Point mutations in a minibinder against a Nocardia phosphopantetheine-binding protein

The starting design is a helical minibinder of 84 residues: SREQREAIVKAVRAVLRAHREARKRMREVKAAEGDTPEGIRERKAIRRAGFITAFRALAKVVKEVPGVDWDDIEEIHARLYAMQ

Its target is a phosphopantetheine-binding protein from Nocardia, possibly a single domain of it: MSLRPPGRPPTLDEVRATLAAVLQREPEQIPENADLLDLGLDSLGMLRVINLWRRAGIRMALEDFTAEPTLAAWARHTRTSTDGPAHELETRTP

A model of the two together, with the target as the first chain:
Amino acid sequence: MSLRPPGRPPTLDEVRATLAAVLQREPEQIPENADLLDLGLDSLGMLRVINLWRRAGIRMALEDFTAEPTLAAWARHTRTSTDGPAHELETRTP
Amino acid sequence: SREQREAIVKAVRAVLRAHREARKRMREVKAAEGDTPEGIRERKAIRRAGFITAFRALAKVVKEVPGVDWDDIEEIHARLYAMQ
Repeated sequence: MSLRPPGRPPTLDEVRATLAAVLQREPEQIPENADLLDLGLDSLGMLRVINLWRRAGIRMALEDFTAEPTLAAWARHTRTSTDGPAHELETRTP
Repeated sequence: SREQREAIVKAVRAVLRAHREARKRMREVKAAEGDTPEGIRERKAIRRAGFITAFRALAKVVKEVPGVDWDDIEEIHARLYAMQ
């Protein structure tokens, strides 16, 4: 049984699989630097991804995800956002 | 609570309006400039800006209203989208 403990960041492949399911594409159709909005990601799709990661205990700074909506950037941010106790989903002043 | 749901509904309606406005602007740019590299880049920028604005409004509700869950936002978003 390969259960992931809560709070453990997803791998790049896990993020890719999540996006593939939400976008209804094969994982190979999601290049890591492609603009996810070009691939059809909308606000509902993004909410679904966020909810899956929040259930896994991942904290997110939304400005980081919206600045660069790519698989690589989101995988990077999910790995770094599980470490800190202080940051919740919160907008930063630009 | 009822107040929490009303805040979410209001924010989601603003999200859906922002997407409609961005798509309208994107169609106008495509009609004017076609699929040149500059026109494509401009349409991508319009879409991204609309997405950022919309999602900041949702994130604000999550921050300002204690106990609001992204699951609630997703459910309400899906319901309001289906009513269009």

The binder sits on the target mainly through helices 2 and 3. Helix 2 pairs basic side chains with target Asp38 and covers a hydrophobic patch that includes Leu37, Met46 and Leu62. Helix 3 lies across target Leu44 and Leu47 and reaches the polar Arg48, Asn51 and Arg55, while helix 1 adds a hydrogen bond to target Ser43.

All structures and outcomes here are computed, not measured. Each mutant is made from, and compared with, the best design so far, called the working design.

1. Ile73Trp, in binder helix 3, ranks about the same as the starting design and is not kept. Either side chain rests on target Leu47, but with tryptophan, binder Phe55 and Leu58 lose touch with that leucine. The extra bulk brings no new partner.

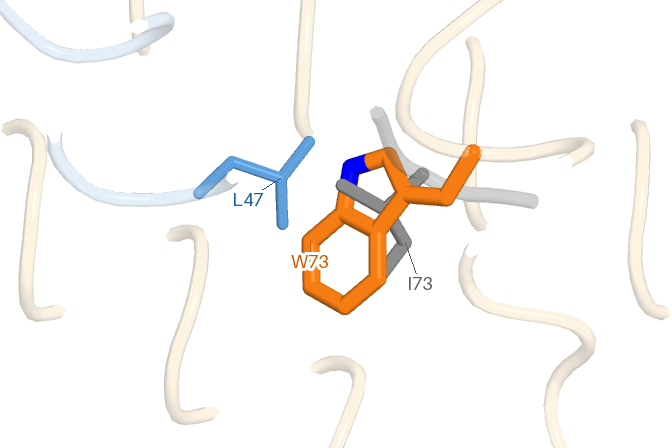
Ile73Trp beside target Leu47, with the old side chain in gray, the new one in orange and the target residue in blue. The close-ups each come from a single predicted structure, whose polar contacts are dashed; the text follows the consensus of the predictions, so the two can differ.

2. Asp71Glu, also in helix 3, leaves predicted affinity essentially unchanged, so the starting design stays. Aspartate hydrogen-bonds to target Asn51 and forms a salt bridge with Arg55, whereas glutamate only grazes Arg55. The contacts do not explain why those losses are tolerated.

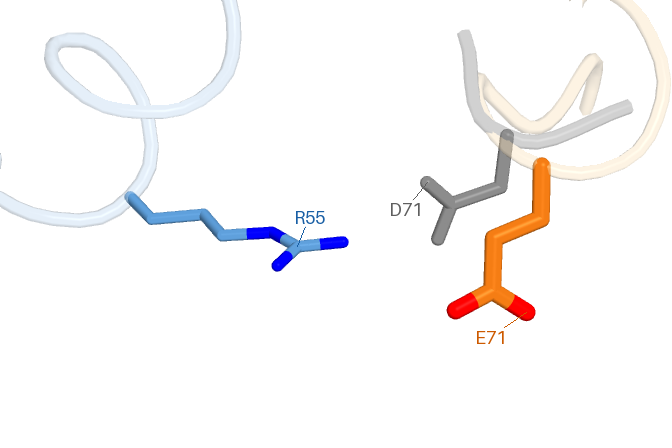
Asp71Glu near target Arg55, with the old binder laid onto the new pose.

3. Ala78Arg, further along helix 3, has a neutral predicted effect and is set aside. Alanine's methyl group sits against target Leu44, while arginine finds no lasting partner. Binder Trp70 and Glu74 lose their hydrogen bonds to target Asn51, though new packing between Trp70 and that asparagine may compensate.

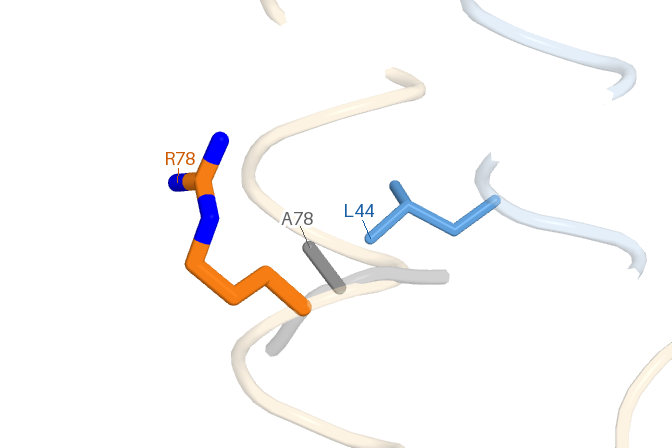
Ala78Arg next to target Leu44.

4. Phe55Trp, in helix 2, ranks level with the starting design, which stays in place. The indole keeps phenylalanine's contacts with target Met46, Leu47, Ile50 and Leu62 and adds Thr66, while binder Asp71 loses its hydrogen bond to target Asn51. Covering more of the patch yields no net gain.

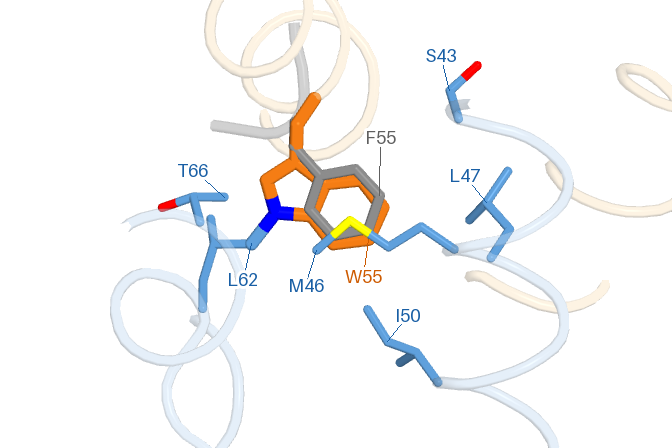
Phe55Trp among target Ser43, Met46, Leu47, Ile50, Leu62 and Thr66.

5. Phe55Met ranks far better and becomes the working design. Methionine retains target Met46 and Leu62, gives up Leu47 and Ile50, and picks up Ser43 and Thr66. Tryptophan also reaches Thr66, so that contact alone is an unlikely cause. A slim, flexible hydrophobic chain may fit this surface better than either rigid ring.

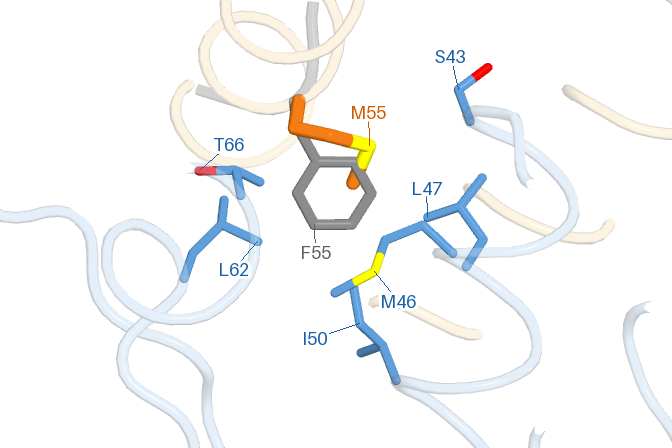
Phe55Met among target Ser43, Met46, Leu47, Ile50, Leu62 and Thr66.

6. With Glu74Asn, in helix 3, predicted affinity decreases sharply, and the mutant is dropped. Glutamate lies along target Leu47 and Arg48, forming a salt bridge with the arginine and a hydrogen bond to Asn51. The shorter, neutral asparagine touches Leu47 and Asn51 but makes neither polar bond, which probably explains much of the loss. Binder Ala78 also parts from target Leu44.

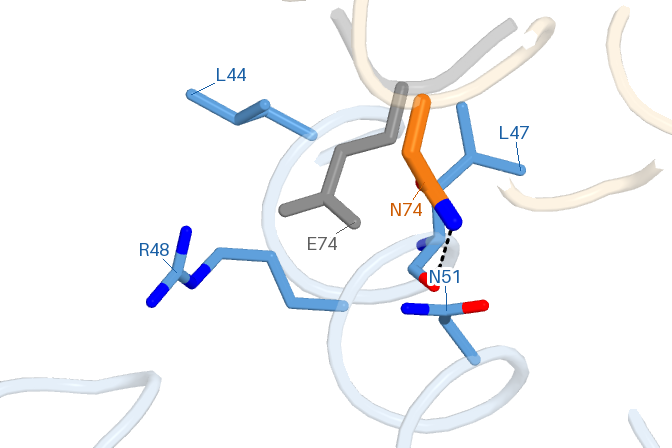
Glu74Asn with target Leu44, Leu47, Arg48 and Asn51.

7. Arg47His, in helix 2, is predicted to destabilize the complex and is not kept. Histidine preserves the contact with target Leu37 but loses the salt bridge to Asp38. Being short and mostly uncharged, it is probably a poor partner for this acidic edge.

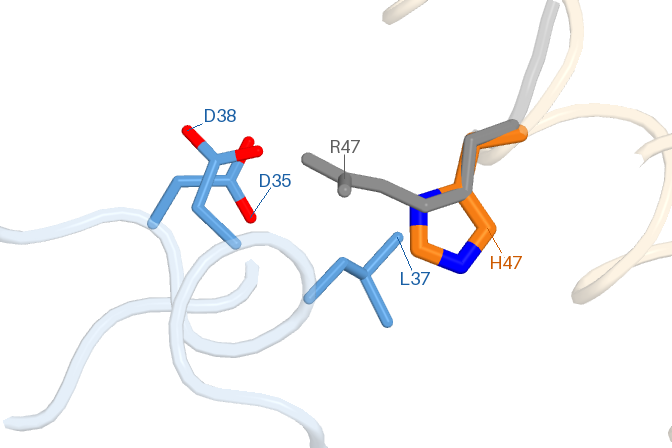
Arg47His facing target Asp35, Leu37 and Asp38.

8. The predicted effect of Phe51Gln, in helix 2, is strongly negative, so phenylalanine stays. In the working design its ring spans target Leu37, Asp42, Met46 and Thr66, and glutamine holds only Leu37. A narrow polar chain apparently cannot replace that broad nonpolar face. Binder Met55, Trp70 and Asp71 lose interactions too.

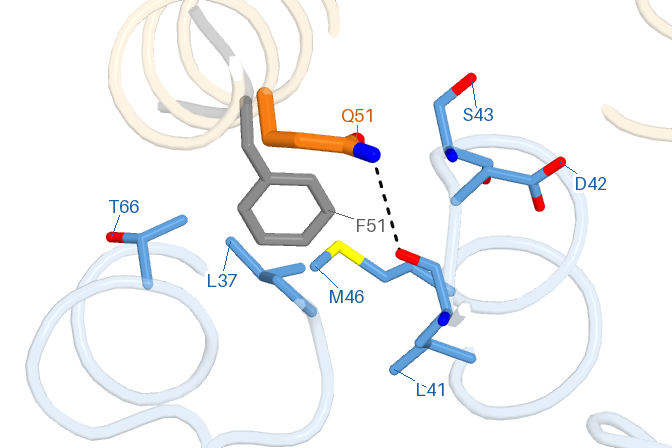
Phe51Gln with target Leu37, Leu41, Asp42, Ser43, Met46 and Thr66.

9. Arg56Asn, in helix 2, makes no real difference to the ranking and is not carried forward. Arginine only brushes target Pro94, and asparagine has no consistent contact, so there seems to be little at stake here. Elsewhere, binder Arg48 gains a contact with target Pro69.

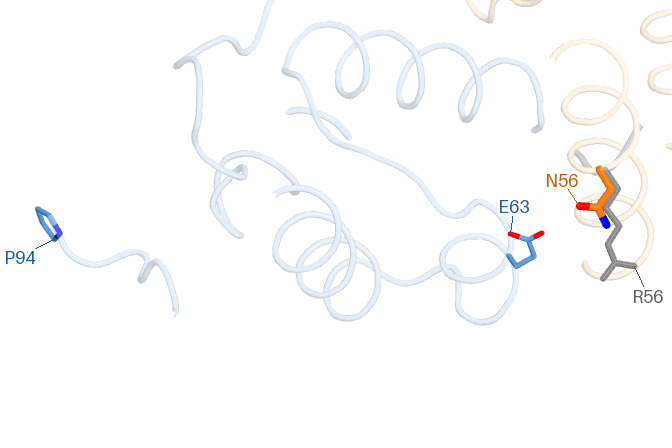
Arg56Asn with target Glu63 and Pro94.

10. His77Leu, in helix 3, ranks worse and is discarded. Leucine still covers target Leu44 and Leu47 and touches Ser43, but it cannot make histidine's hydrogen bond to that serine. The position appears to need a polar atom as well as a packing surface.

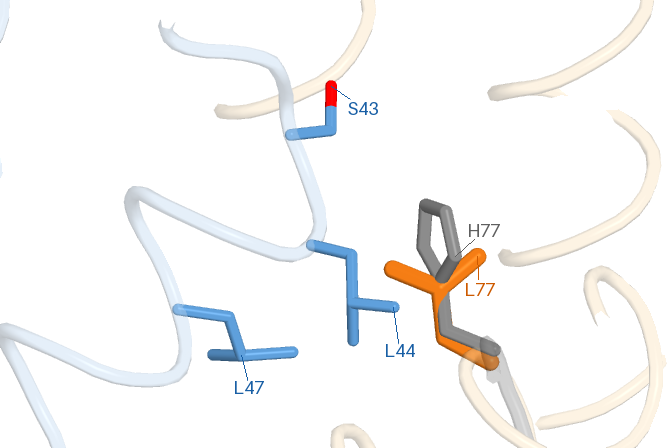
His77Leu against target Ser43, Leu44 and Leu47.

11. Glu74Asp is predicted to destabilize the complex greatly, and glutamate is retained. The charge is the same, but with one methylene less the side chain only skims target Leu44, Leu47 and Arg48, losing the Arg48 salt bridge and the Asn51 hydrogen bond. Together with Glu74Asn, this suggests that the position depends on reach, and that charge alone is insufficient.

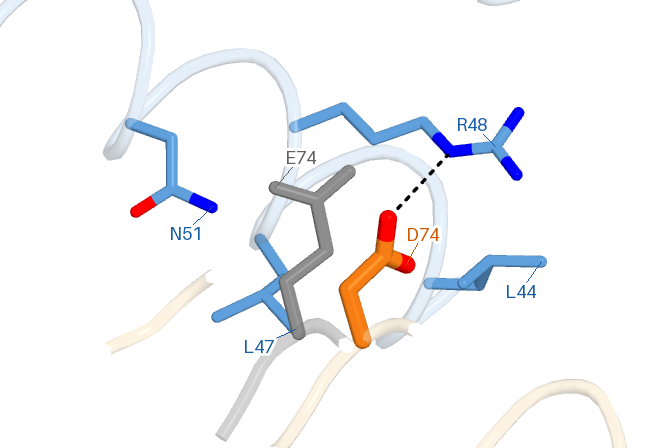
Glu74Asp with target Leu44, Leu47, Arg48 and Asn51.

12. Val15Tyr, in helix 1, lowers predicted affinity and is dropped. Valine hardly reaches target Ser43, whereas tyrosine hydrogen-bonds to its backbone and lies against both Ser43 and Leu47. However, binder His19 loses its own hydrogen bond to that serine, and binder Arg48 and Phe51 lose target Leu37 and Asp42, respectively. The large ring may disturb more than it adds.

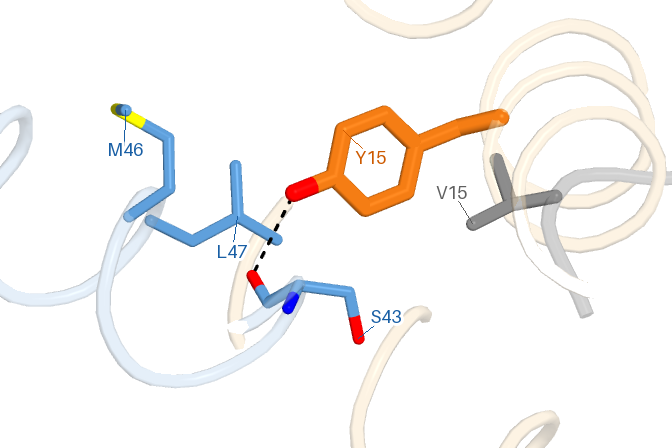
Val15Tyr near target Ser43, Met46 and Leu47.

13. Ile73Val increases predicted affinity and joins Met55 in the working design. Both side chains touch target Leu47, so the differences lie elsewhere: binder Arg47 gains a salt bridge to target Asp35 and binder Trp70 reaches target Leu62, while binder Arg48 leaves target Leu37. The smaller residue may let the helices settle more favorably.

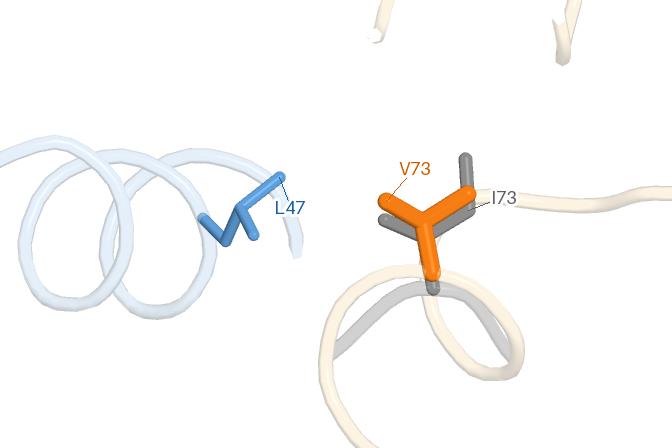
Ile73Val beside target Leu47.

14. His19Glu, in helix 1, ranks about even with the working design and is not adopted. Glutamate keeps a hydrogen bond to target Ser43, adds another to its backbone and packs against it. Losses elsewhere may cancel this gain, among them the newly acquired contacts with target Asp35 and Leu62.

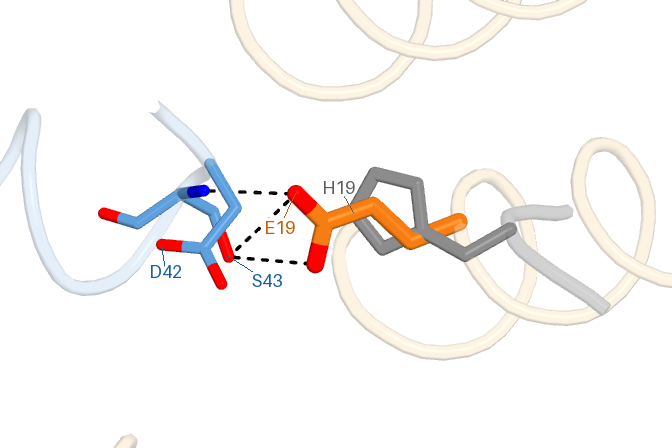
His19Glu by target Asp42 and Ser43.

15. Arg47Lys ranks far worse, so arginine stays. Arginine bridges to both target Asp35 and Asp38. Lysine keeps Asp38 and the packing against Leu37, even adding a hydrogen bond to that leucine's backbone, but loses Asp35. The broad guanidinium group probably spans two carboxylates better than a single ammonium group can. Binder Trp70 also loses target Leu62.

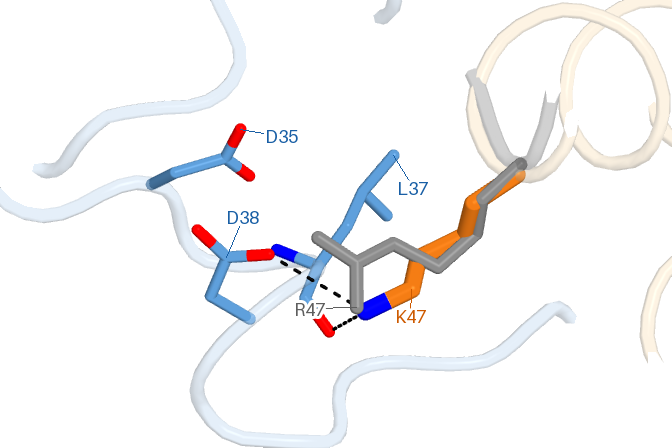
Arg47Lys facing target Asp35, Leu37 and Asp38.

16. For Trp70Thr, in helix 3, the predicted effect is negative, and the working design is unchanged. Threonine keeps the backbone hydrogen bond to target Asn51 and adds hydrogen bonds to Asn51 and Arg54, while binder Asp69 gains a salt bridge to that arginine. These polar gains seem not to repay the loss of the indole's packing across target Leu47, Ile50, Arg54 and Leu62.

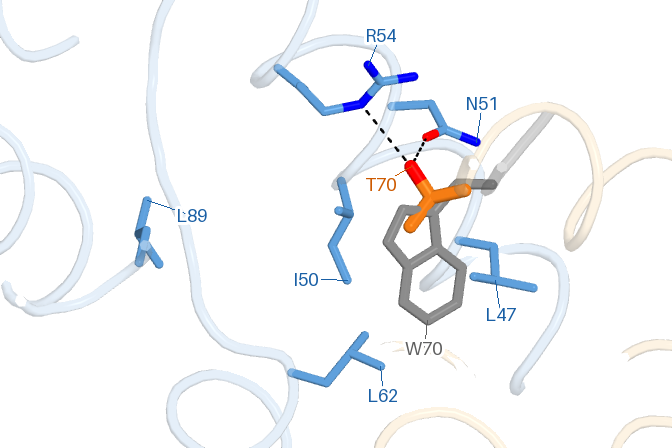
Trp70Thr with target Leu47, Ile50, Asn51, Arg54, Leu62 and Leu89.

17. Asp71Glu, now made alongside Met55 and Val73, is predicted to stabilize the complex and is carried forward. Glutamate gives up aspartate's salt bridge to target Arg54, but keeps the Arg55 bridge and the backbone hydrogen bond to Asn51, and its longer chain now rests on Asn51. In mutant 2 it hardly engages the target, so its value appears to depend on how the rest of the binder sits.

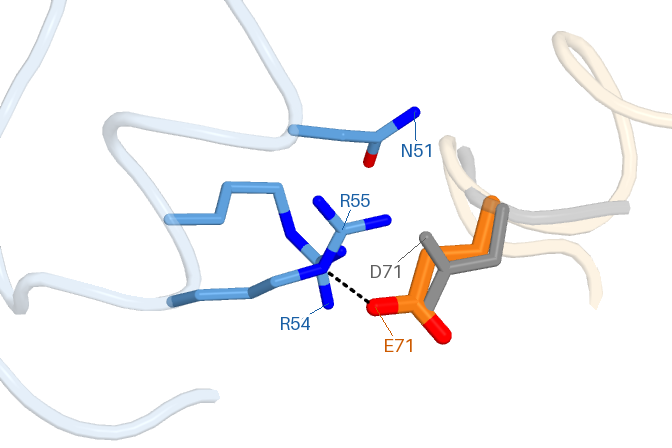
Asp71Glu near target Asn51, Arg54 and Arg55.

18. His19Glu, repeated with Glu71 present, ranks worse and is rejected. Glutamate again adds packing and a backbone hydrogen bond at target Ser43. Meanwhile, binder Arg47, Ile52 and Trp70 lose target Asp35, Ala67 and Leu62, respectively. In both backgrounds the local gain comes with distant losses, which here seem to outweigh it.

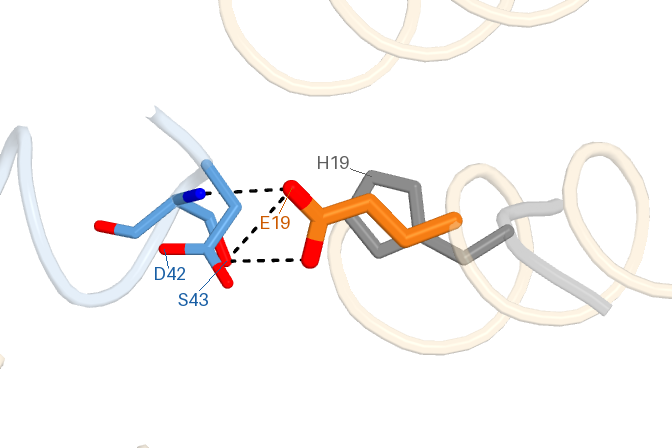
His19Glu by target Asp42 and Ser43.

The best design overall carries Phe55Met, Asp71Glu and Ile73Val, ranks far better than the start and has a confidently predicted interface: SREQREAIVKAVRAVLRAHREARKRMREVKAAEGDTPEGIRERKAIRRAGFITAMRALAKVVKEVPGVDWEDVEEIHARLYAMQ

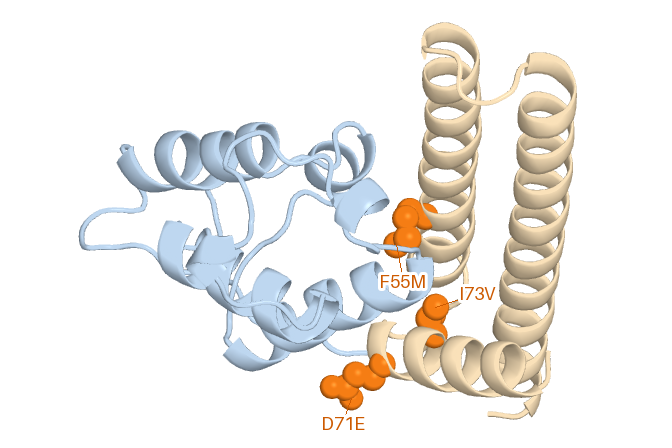
The final complex, with the target in pale blue, the binder in pale orange and the side chains that differ from the start as orange spheres.

For this target, the predictions favor a well-fitted hydrophobic center with complementary charges at its edges. In the center, they favor an aromatic ring at binder position 51 over target Leu37 and Met46, a flexible methionine at 55, a large tryptophan at 70 and a compact valine at 73 against target Leu47. At the edges, they favor arginine at binder position 47 for target Asp35 and Asp38, glutamate at 74 for target Arg48 and Asn51, and, with Met55 and Val73 present, glutamate at 71 for target Arg55. Histidines at binder positions 19 and 77 supply hydrogen bonds to target Ser43.

The predictions argue against shortening binder Glu74, replacing binder Arg47 even with lysine, putting smaller polar residues at 51 or 70, or removing the hydrogen bond at 77. They also give no reward for extra helix 1 contacts with target Ser43 when established contacts are lost elsewhere.